# Antibody recognition of the uL11 C-terminal domain-containing protein

The target is the large ribosomal subunit protein uL11 C-terminal domain-containing protein.

Target sequence, possibly a single domain: MPVIVTVDTDTKDFKVEIGTPTVAALIAKETGIEKGSKMPGKEMAGDISFDSLVKVARLKMPSLKVKSLKSAVKTVIGTCVSMGISIDGKNPKEVLAEIDSGKYDDYLEKAT

Starting antibody Fv, numbered sequentially along each chain: VH: QVQLQESGPGLVKPSQTLSLTCSFSGFSDSSGFSELGWIRQPSGKGLEWLAYIENDEDTEYNPSLKSRLTISKDTSKNQVSLKITSVTAADTAVYFCARNSFYSDGYWGQGTLVTVSS VL: DIQMTQSTSSLSASVGDRVTITCRASQRIKRYLAWYQQKPGKAVKLLIYYTSRLQSGVPSRFSGSGSGTDYTLTISSLQQEDFATYFCQQHSRWLLTFGQGTKLEIK

This is the structural model for those sequences.
Amino acid sequence: MPVIVTVDTDTKDFKVEIGTPTVAALIAKETGIEKGSKMPGKEMAGDISFDSLVKVARLKMPSLKVKSLKSAVKTVIGTCVSMGISIDGKNPKEVLAEIDSGKYDDYLEKAT
Amino acid sequence: QVQLQESGPGLVKPSQTLSLTCSFSGFSDSSGFSELGWIRQPSGKGLEWLAYIENDEDTEYNPSLKSRLTISKDTSKNQVSLKITSVTAADTAVYFCARNSFYSDGYWGQGTLVTVSS
Amino acid sequence: DIQMTQSTSSLSASVGDRVTITCRASQRIKRYLAWYQQKPGKAVKLLIYYTSRLQSGVPSRFSGSGSGTDYTLTISSLQQEDFATYFCQQHSRWLLTFGQGTKLEIK
Repeated sequence: MPVIVTVDTDTKDFKVEIGTPTVAALIAKETGIEKGSKMPGKEMAGDISFDSLVKVARLKMPSLKVKSLKSAVKTVIGTCVSMGISIDGKNPKEVLAEIDSGKYDDYLEKAT
Repeated sequence: QVQLQESGPGLVKPSQTLSLTCSFSGFSDSSGFSELGWIRQPSGKGLEWLAYIENDEDTEYNPSLKSRLTISKDTSKNQVSLKITSVTAADTAVYFCARNSFYSDGYWGQGTLVTVSS
Repeated sequence: DIQMTQSTSSLSASVGDRVTITCRASQRIKRYLAWYQQKPGKAVKLLIYYTSRLQSGVPSRFSGSGSGTDYTLTISSLQQEDFATYFCQQHSRWLLTFGQGTKLEIK
């Protein structure tokens, strides 16, 4: 669990908050892996369903400071690339291109 | 519909370079994404990945054959090519073009027989 | 390299039988195991990937299971069109490697 410490430099006060888990931690939880691949592109670490990927994106939207679920999903897909995680067995880079082409727009509108 | 079609010489003499071409089309998602490679099957033997090329043209080779293999892509022609130098009878096989490297889409061509003989 | 072993090279069964084909990896492959069907003169067909996920268009009589190093393909009720050679492939790590195949012959 990430911890957010805010320090007021004028008063020397500080505030400790419990943040949401990182995108990587949520993906690891959804896929049942301990950590991502040391060699993304050469060694796979796990697979996530598109539905679970969207669930991660919805949970992280507030901390990602994005205006749409589509943008949040693209951020989560980017983490899948770096972790060596396939999406319903597909290359996450290919899924990212499909999102940019509008293939998932109807699904994502219903999931908003 | 995805279509993968291999083209090869049929017969190659020992010590020559074997050149194969795969023409591809019909990737239905319209993304233009293409990751293709080559698998071979010698007669009565198992299947063996040779190489693949990623959409951004990064390549992976079978390490036991790497010094003899070159894979390349010509996006203007929708073609992926494989060259195998210094061939011997051990290179006689059916050669398949295929999309499945690490991922599930599983499309293979019909294969093309290449025989290495004097 | 990860070696894939299919201990049975040939298997005979009748239409309607339940058939199980096994595959063992030389090391753990994190459930990245695919099954293919090969018939003479036909394109090779992907049946199952990631151990148990059925490829689109593949009949539901095909199923897969396994973990660690041991994996199976099951055909719940064999049909005449299922006469083929079946091979496994690990897709966990490059170099991607195949089992030697199991030829399914219908009695």

The structures and binding effects described here, however plausible, are computed predictions rather than measurements.

## The light chain and the target's Met44 loop

The first variant carries light-chain Tyr32Phe in CDR-L1. It is predicted to be advantageous and becomes the incumbent, the best design so far and the basis for further mutations. The tyrosine lies against target Met44 and Gly46 and hydrogen-bonds to target Ser86 and the Gly46 backbone. Phenylalanine gives up both bonds but covers target Met44, Ala45 and Gly46. A hydroxyl must shed water to enter an interface, and these bonds may not repay that cost.

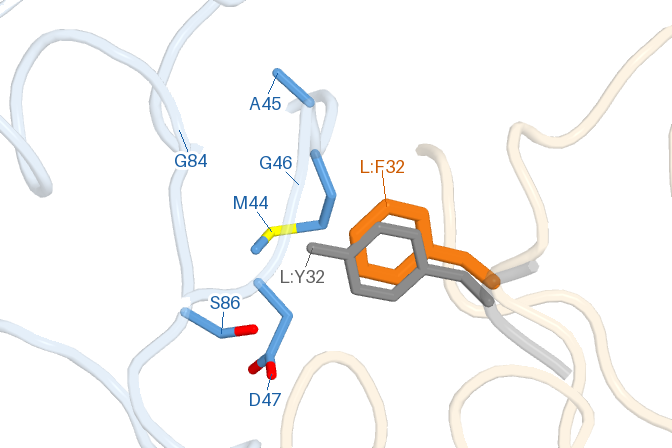
Light-chain Tyr32Phe, with the old side chain in gray, the new one in orange, and target residues including Met44, Ala45, Gly46 and Ser86 in blue. In every panel, a dashed line is a polar contact in that particular model; the text follows the consensus of the predictions, so the two can differ.

Light-chain Ser92Arg, in CDR-L3, is predicted to be tolerated without benefit, so the incumbent stands. Arginine keeps the serine's backbone hydrogen bond with target Met44, adds another bond to that backbone and forms a salt bridge with target Glu43. However, light-chain Lys30 loses its own bridge to Glu43, suggesting that one ion pair simply replaces another.

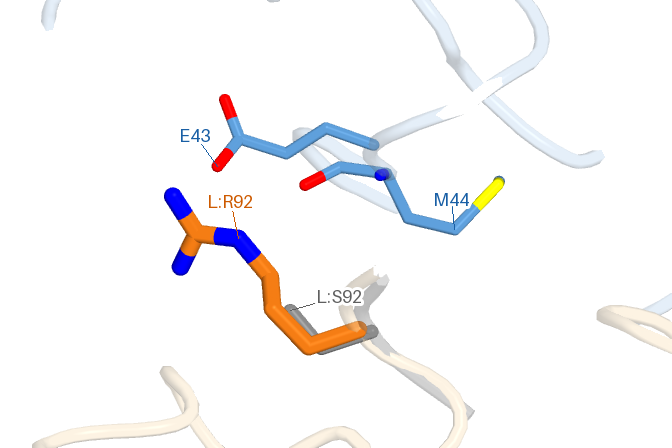
Light-chain Ser92Arg beside target Glu43 and Met44.

## CDR-H1 at the helix and CDR-L2 at the acidic patch

Together, the CDR-H1 mutations heavy-chain Asp29Pro and Phe33Asp are predicted to be damaging, and neither is kept. Proline forfeits the aspartate's salt bridge with target Lys103. At position 33, a ring resting on Lys93 and Glu94 of the target helix gives way to a salt bridge with Lys93 and a backbone hydrogen bond to target Asn91. Heavy-chain Glu35 and Ser104 lose their bonds to target Asn91 and Gly89, respectively. The losses apparently outweigh the new contacts, though neither mutation can be blamed alone.

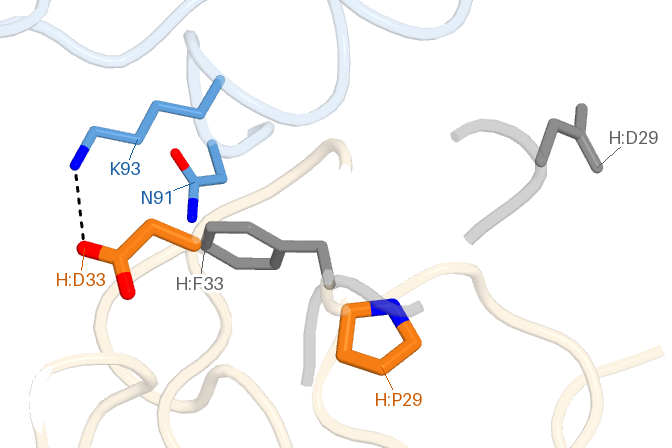
Heavy-chain Asp29Pro and Phe33Asp with target Asn91 and Lys93, the old binder overlaid on the new pose.

In CDR-L2, light-chain Arg53Asn is predicted to be damaging and is set aside. The arginine pairs with target Asp47, whereas the shorter, neutral asparagine hydrogen-bonds to the backbone of target Asp88. Across the interface, heavy-chain Phe33 leaves target Glu94 and heavy-chain Glu35 loses its bond to target Asn91. A positive charge probably suits this acidic patch better than an amide does.

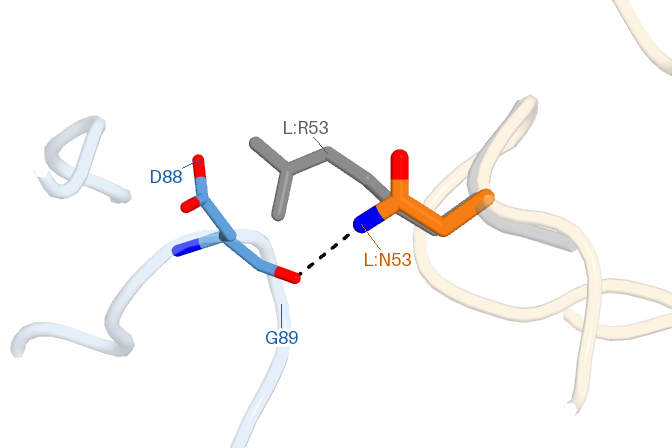
Light-chain Arg53Asn near target Asp88 and Gly89, with the old binder superimposed on the new pose.

## The CDR3 loops around target Gly89 and Lys42

Heavy-chain Ser104Lys, in CDR-H3, is predicted to be advantageous and joins the incumbent. The backbone hydrogen bond with target Gly89 persists, and the lysine now also lies along target Gly89 and Lys90. No salt bridge appears, so the benefit may come from packing by its long hydrocarbon stem. The easing of a close approach between two acids, heavy-chain Glu35 and target Glu94, could also help.

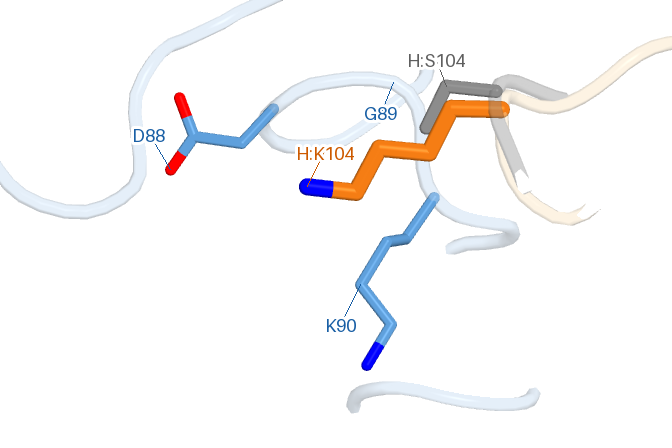
Heavy-chain Ser104Lys alongside target Asp88, Gly89 and Lys90.

The prediction for light-chain Trp94Leu, in CDR-L3, is neutral, and the incumbent is unchanged. Either residue makes a main-chain hydrogen bond with target Lys42, which requires no particular side chain. Leucine adds packing against that lysine, and heavy-chain Phe102 reaches target Gly41. These gains may be offset as heavy-chain Glu60 loses its packing on target Lys42 and heavy-chain Glu35 again nears target Glu94.

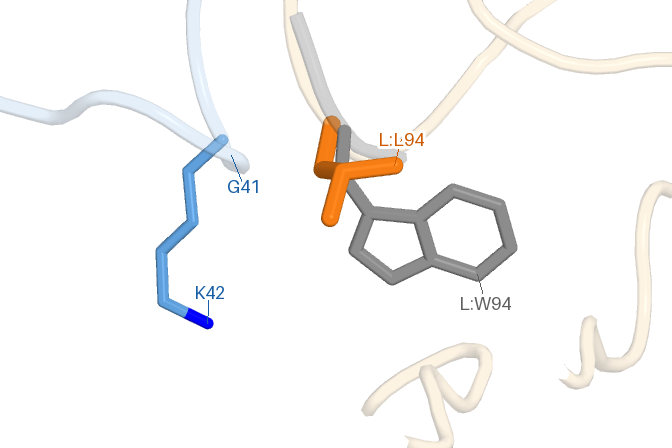
Light-chain Trp94Leu next to target Gly41 and Lys42.

A variant combining heavy-chain Arg99Tyr in CDR-H3 with light-chain Ser92Ile is predicted to be damaging and is dropped. Tyrosine reduces the arginine's salt bridge with target Glu94 to a hydrogen bond, while isoleucine preserves the backbone bond with target Met44. Elsewhere, heavy-chain Glu54 loses a bridge to target Lys93 and heavy-chain Asp29 gains one to target Lys103. Removing the countercharge to Glu94 is a plausible cause, but the pair does not isolate it.

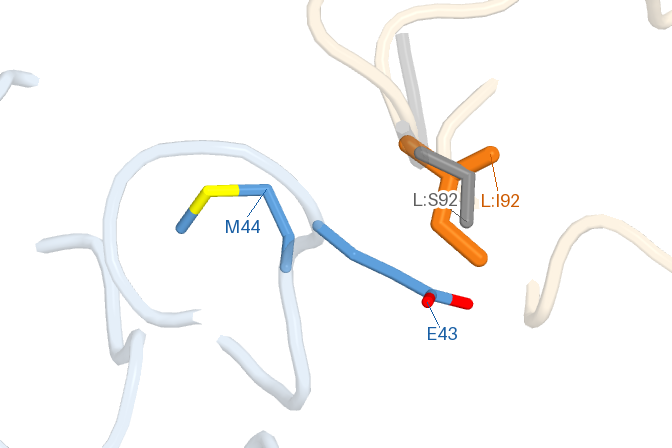
Light-chain Ser92Ile with target Glu43 and Met44.

## The heavy chain around target Asn91 and the helix

Heavy-chain Phe33Thr and Glu35Val, both in CDR-H1, are predicted to be damaging as a pair, leaving the incumbent in place. Threonine still touches target Lys93 and gains a backbone hydrogen bond to target Asn91, but lacks the ring's contact with target Glu94. Valine cannot reproduce the glutamate's hydrogen bond to Asn91 and finds no lasting partner. Either loss could matter, as could the separation of heavy-chain Ser31 from target Ala97.

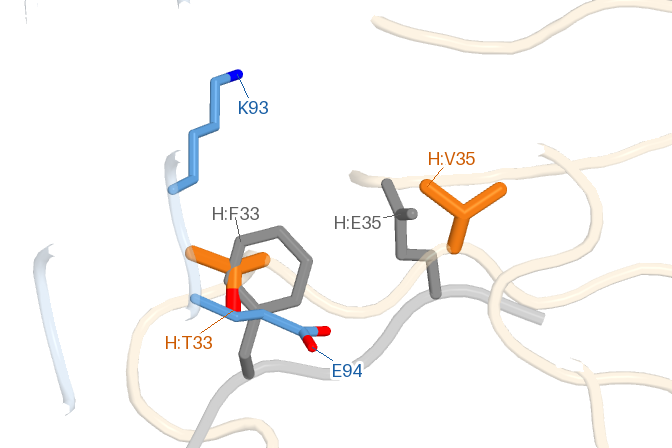
Heavy-chain Phe33Thr and Glu35Val near target Lys93 and Glu94, the old binder aligned to the new pose.

In CDR-H3, heavy-chain Tyr103Asn is predicted to be damaging and is not retained. The tyrosine spans target Met44, Ser86 and the stretch from Gly89 to Pro92, linking two separate segments of the target. Asparagine touches only target Lys90. Its neighbours suffer too: heavy-chain Phe102 leaves target Lys42 and Met44, and heavy-chain Lys104 loses its backbone bond to target Gly89. The large ring seems to help seat the whole loop.

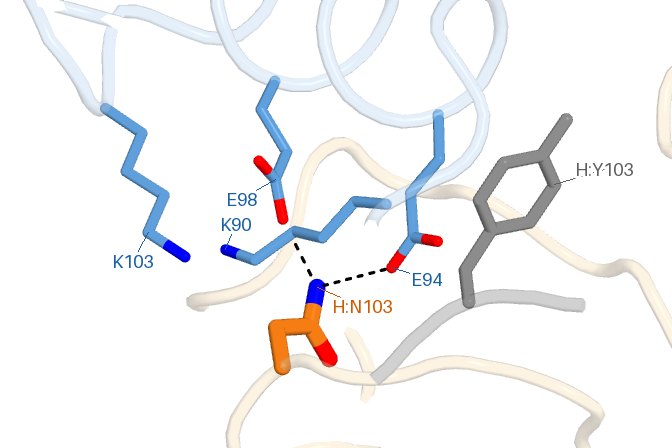
Heavy-chain Tyr103Asn with target Lys90, Glu94, Glu98 and Lys103, the old binder overlaid on the new pose.

Heavy-chain Ser31Tyr, in CDR-H1, is predicted to be tolerated but does not displace the incumbent. Contact moves from target Ala97 to target Lys93, about one helical turn away, and the other contacts stay as they are. The position appears to have room for a ring without offering it a better fit.

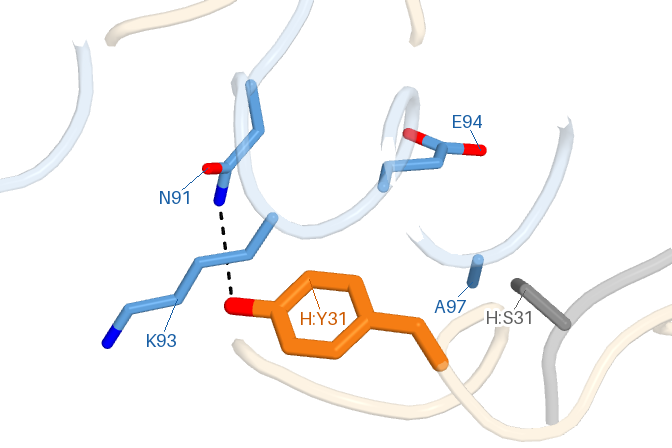
Heavy-chain Ser31Tyr near target Lys93, Glu94 and Ala97, with the old binder superimposed on the new pose.

For heavy-chain Tyr103Asp, the predicted effect is severely damaging, and the tyrosine stays. All of the ring's packing disappears, and the new carboxylate sits near target Glu94 and Glu98. Heavy-chain Phe102 and Lys104 lose the same contacts as in the asparagine variant. Since aspartate and asparagine are similar in size, charge repulsion is a likely source of the extra penalty.

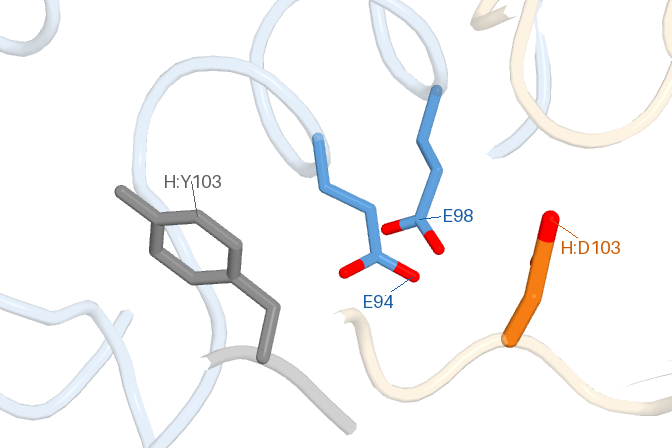
Heavy-chain Tyr103Asp with target Glu94 and Glu98, the old binder aligned to the new pose.

## CDR-L3 along target Gly41 to Met44

Light-chain His91Val together with light-chain Trp94Leu is predicted to be advantageous, and both enter the incumbent. Histidine and valine alike only graze target Met44. Leucine again rests against target Lys42 and heavy-chain Phe102 reaches target Gly41, while heavy-chain Glu60 and Lys104 lose packing on target Lys42 and Lys90, respectively. Because Trp94Leu alone is neutral in the same background, the gain seems to need Val91, by itself or in concert with the leucine. The contacts do not reveal why.

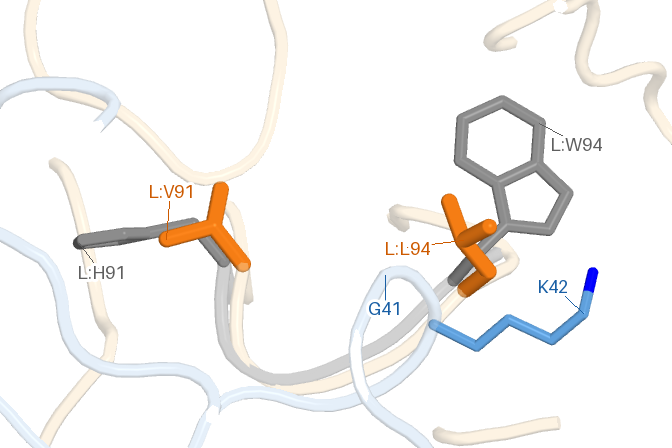
Light-chain His91Val and Trp94Leu with target Gly41 and Lys42.

On this new background, light-chain Ser92Arg is predicted to be neutral and is not adopted. As before, arginine adds a hydrogen bond to the target Met44 backbone and takes over the salt bridge to target Glu43 from light-chain Lys30. The repeated exchange suggests that a new ion pair offers little when its partner is already engaged.

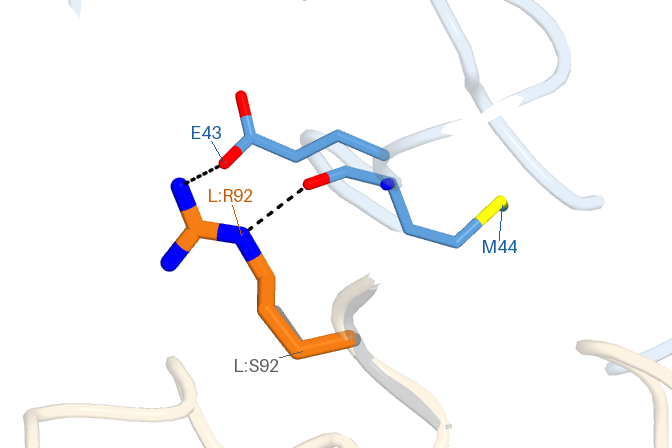
Light-chain Ser92Arg next to target Glu43 and Met44.

## CDR-H3 and the light chain around target Ser86 to Pro92

Heavy-chain Tyr103Ser is predicted to be damaging, so the incumbent holds. Serine exchanges the ring's broad packing for a hydrogen bond to target Glu94. CDR-H1 also slackens along the helix, as heavy-chain Ser30, Ser31 and Phe33 lose contacts with target Ser101, Glu98 and Glu94, respectively. New light-chain contacts with target Asp88 and Gly89 apparently cannot compensate.

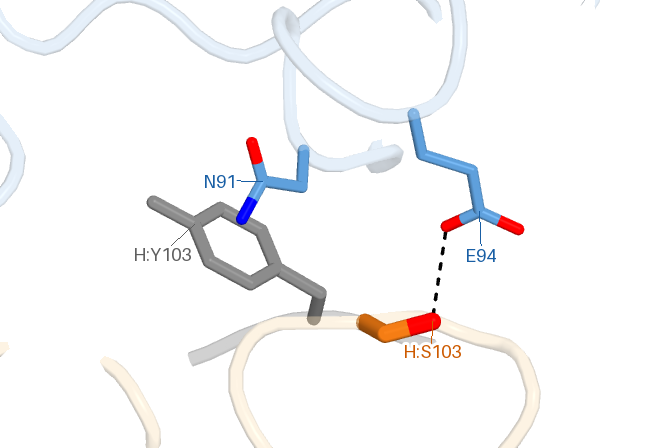
Heavy-chain Tyr103Ser near target Asn91 and Glu94, the old binder overlaid on the new pose.

Pairing heavy-chain Lys104His with the framework mutation light-chain Tyr49Arg is predicted to be damaging, and both are discarded. The lysine and tyrosine each rest on target Gly89. Histidine makes no persistent contact, losing even the backbone bond, and arginine instead hydrogen-bonds to the target Asp88 backbone. Heavy-chain Tyr103 also comes away from Gly89. Glycine lets partners closely approach the main chain, and uncovering it may explain the result, although each mutation's share is unknown.

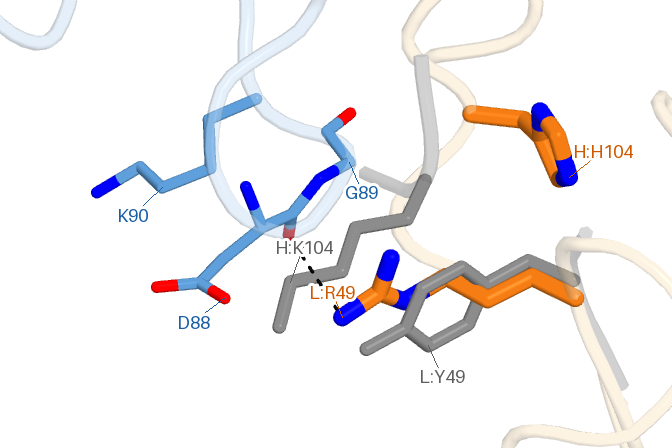
Heavy-chain Lys104His and light-chain Tyr49Arg around target Asp88, Gly89 and Lys90.

Light-chain Tyr50Glu, in CDR-L2, is predicted to be tolerated, with no gain to carry forward. Like the tyrosine, glutamate lies against target Asp47, but it brings a like charge to that residue. A new hydrogen bond to target Ser86, and a salt bridge elsewhere between heavy-chain Asp56 and target Lys93, may balance the repulsion.

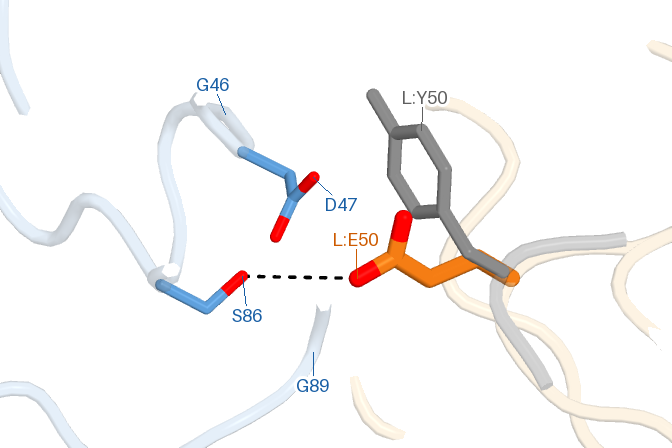
Light-chain Tyr50Glu among target Gly46, Asp47, Ser86 and Gly89.

Heavy-chain Tyr103Thr is predicted to be severely damaging and is rejected. Threonine retains contact with target Gly89, Lys90 and Asn91 and hydrogen-bonds to the Asn91 backbone, but misses target Met44, Ser86 and Pro92. Heavy-chain Ser30 and Ser31 also lose their contacts with the helix. Every replacement tried here is consistent with a need for the ring's reach, though the contacts do not explain why threonine fares worse than serine.

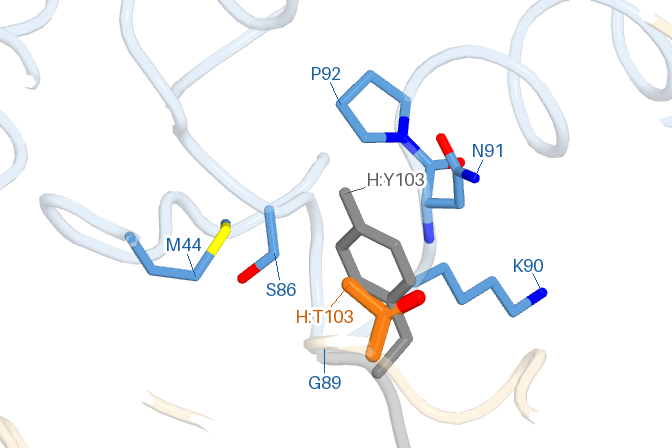
Heavy-chain Tyr103Thr with target Met44, Ser86 and Gly89 through Pro92.

## The interface as a whole

The best design overall carries heavy-chain Ser104Lys and light-chain Tyr32Phe, His91Val and Trp94Leu. It is predicted to be far better than the starting antibody, and its interface is modelled with confidence.

Final sequence: VH: QVQLQESGPGLVKPSQTLSLTCSFSGFSDSSGFSELGWIRQPSGKGLEWLAYIENDEDTEYNPSLKSRLTISKDTSKNQVSLKITSVTAADTAVYFCARNSFYKDGYWGQGTLVTVSS VL: DIQMTQSTSSLSASVGDRVTITCRASQRIKRFLAWYQQKPGKAVKLLIYYTSRLQSGVPSRFSGSGSGTDYTLTISSLQQEDFATYFCQQVSRLLLTFGQGTKLEIK

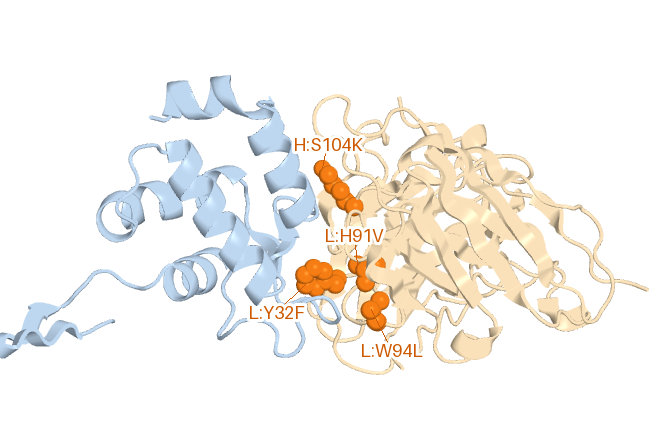
The final complex, with the target in pale blue, the binder in pale orange and the side chains that differ from the start as orange spheres.

The predictions favor a binder that packs closely over the target's Met44 and Gly89 loops. The clearest preference is for tyrosine at heavy-chain 103, whose ring spans both. Phenylalanine suits light-chain 32 against target Met44 to Gly46, while heavy-chain Lys104 and light-chain Tyr49 cover target Gly89. In CDR-L3, the aliphatic pair of light-chain Val91 and Leu94 is favored in combination.

Around this centre, the predictions favor a positive charge at light-chain 53, facing target Asp47. On the weaker evidence of paired mutations, they also favor keeping heavy-chain Arg99 opposite target Glu94, heavy-chain Phe33 on the helix and heavy-chain Glu35 bonded to target Asn91. Heavy-chain 31 and light-chain 50 and 92 accept the single substitutions tried without improving.

The changes to avoid, by these predictions, are small polar or acidic residues at heavy-chain 103, mutations that uncover target Gly89, and trades of a salt bridge or broad packing for a lone hydrogen bond.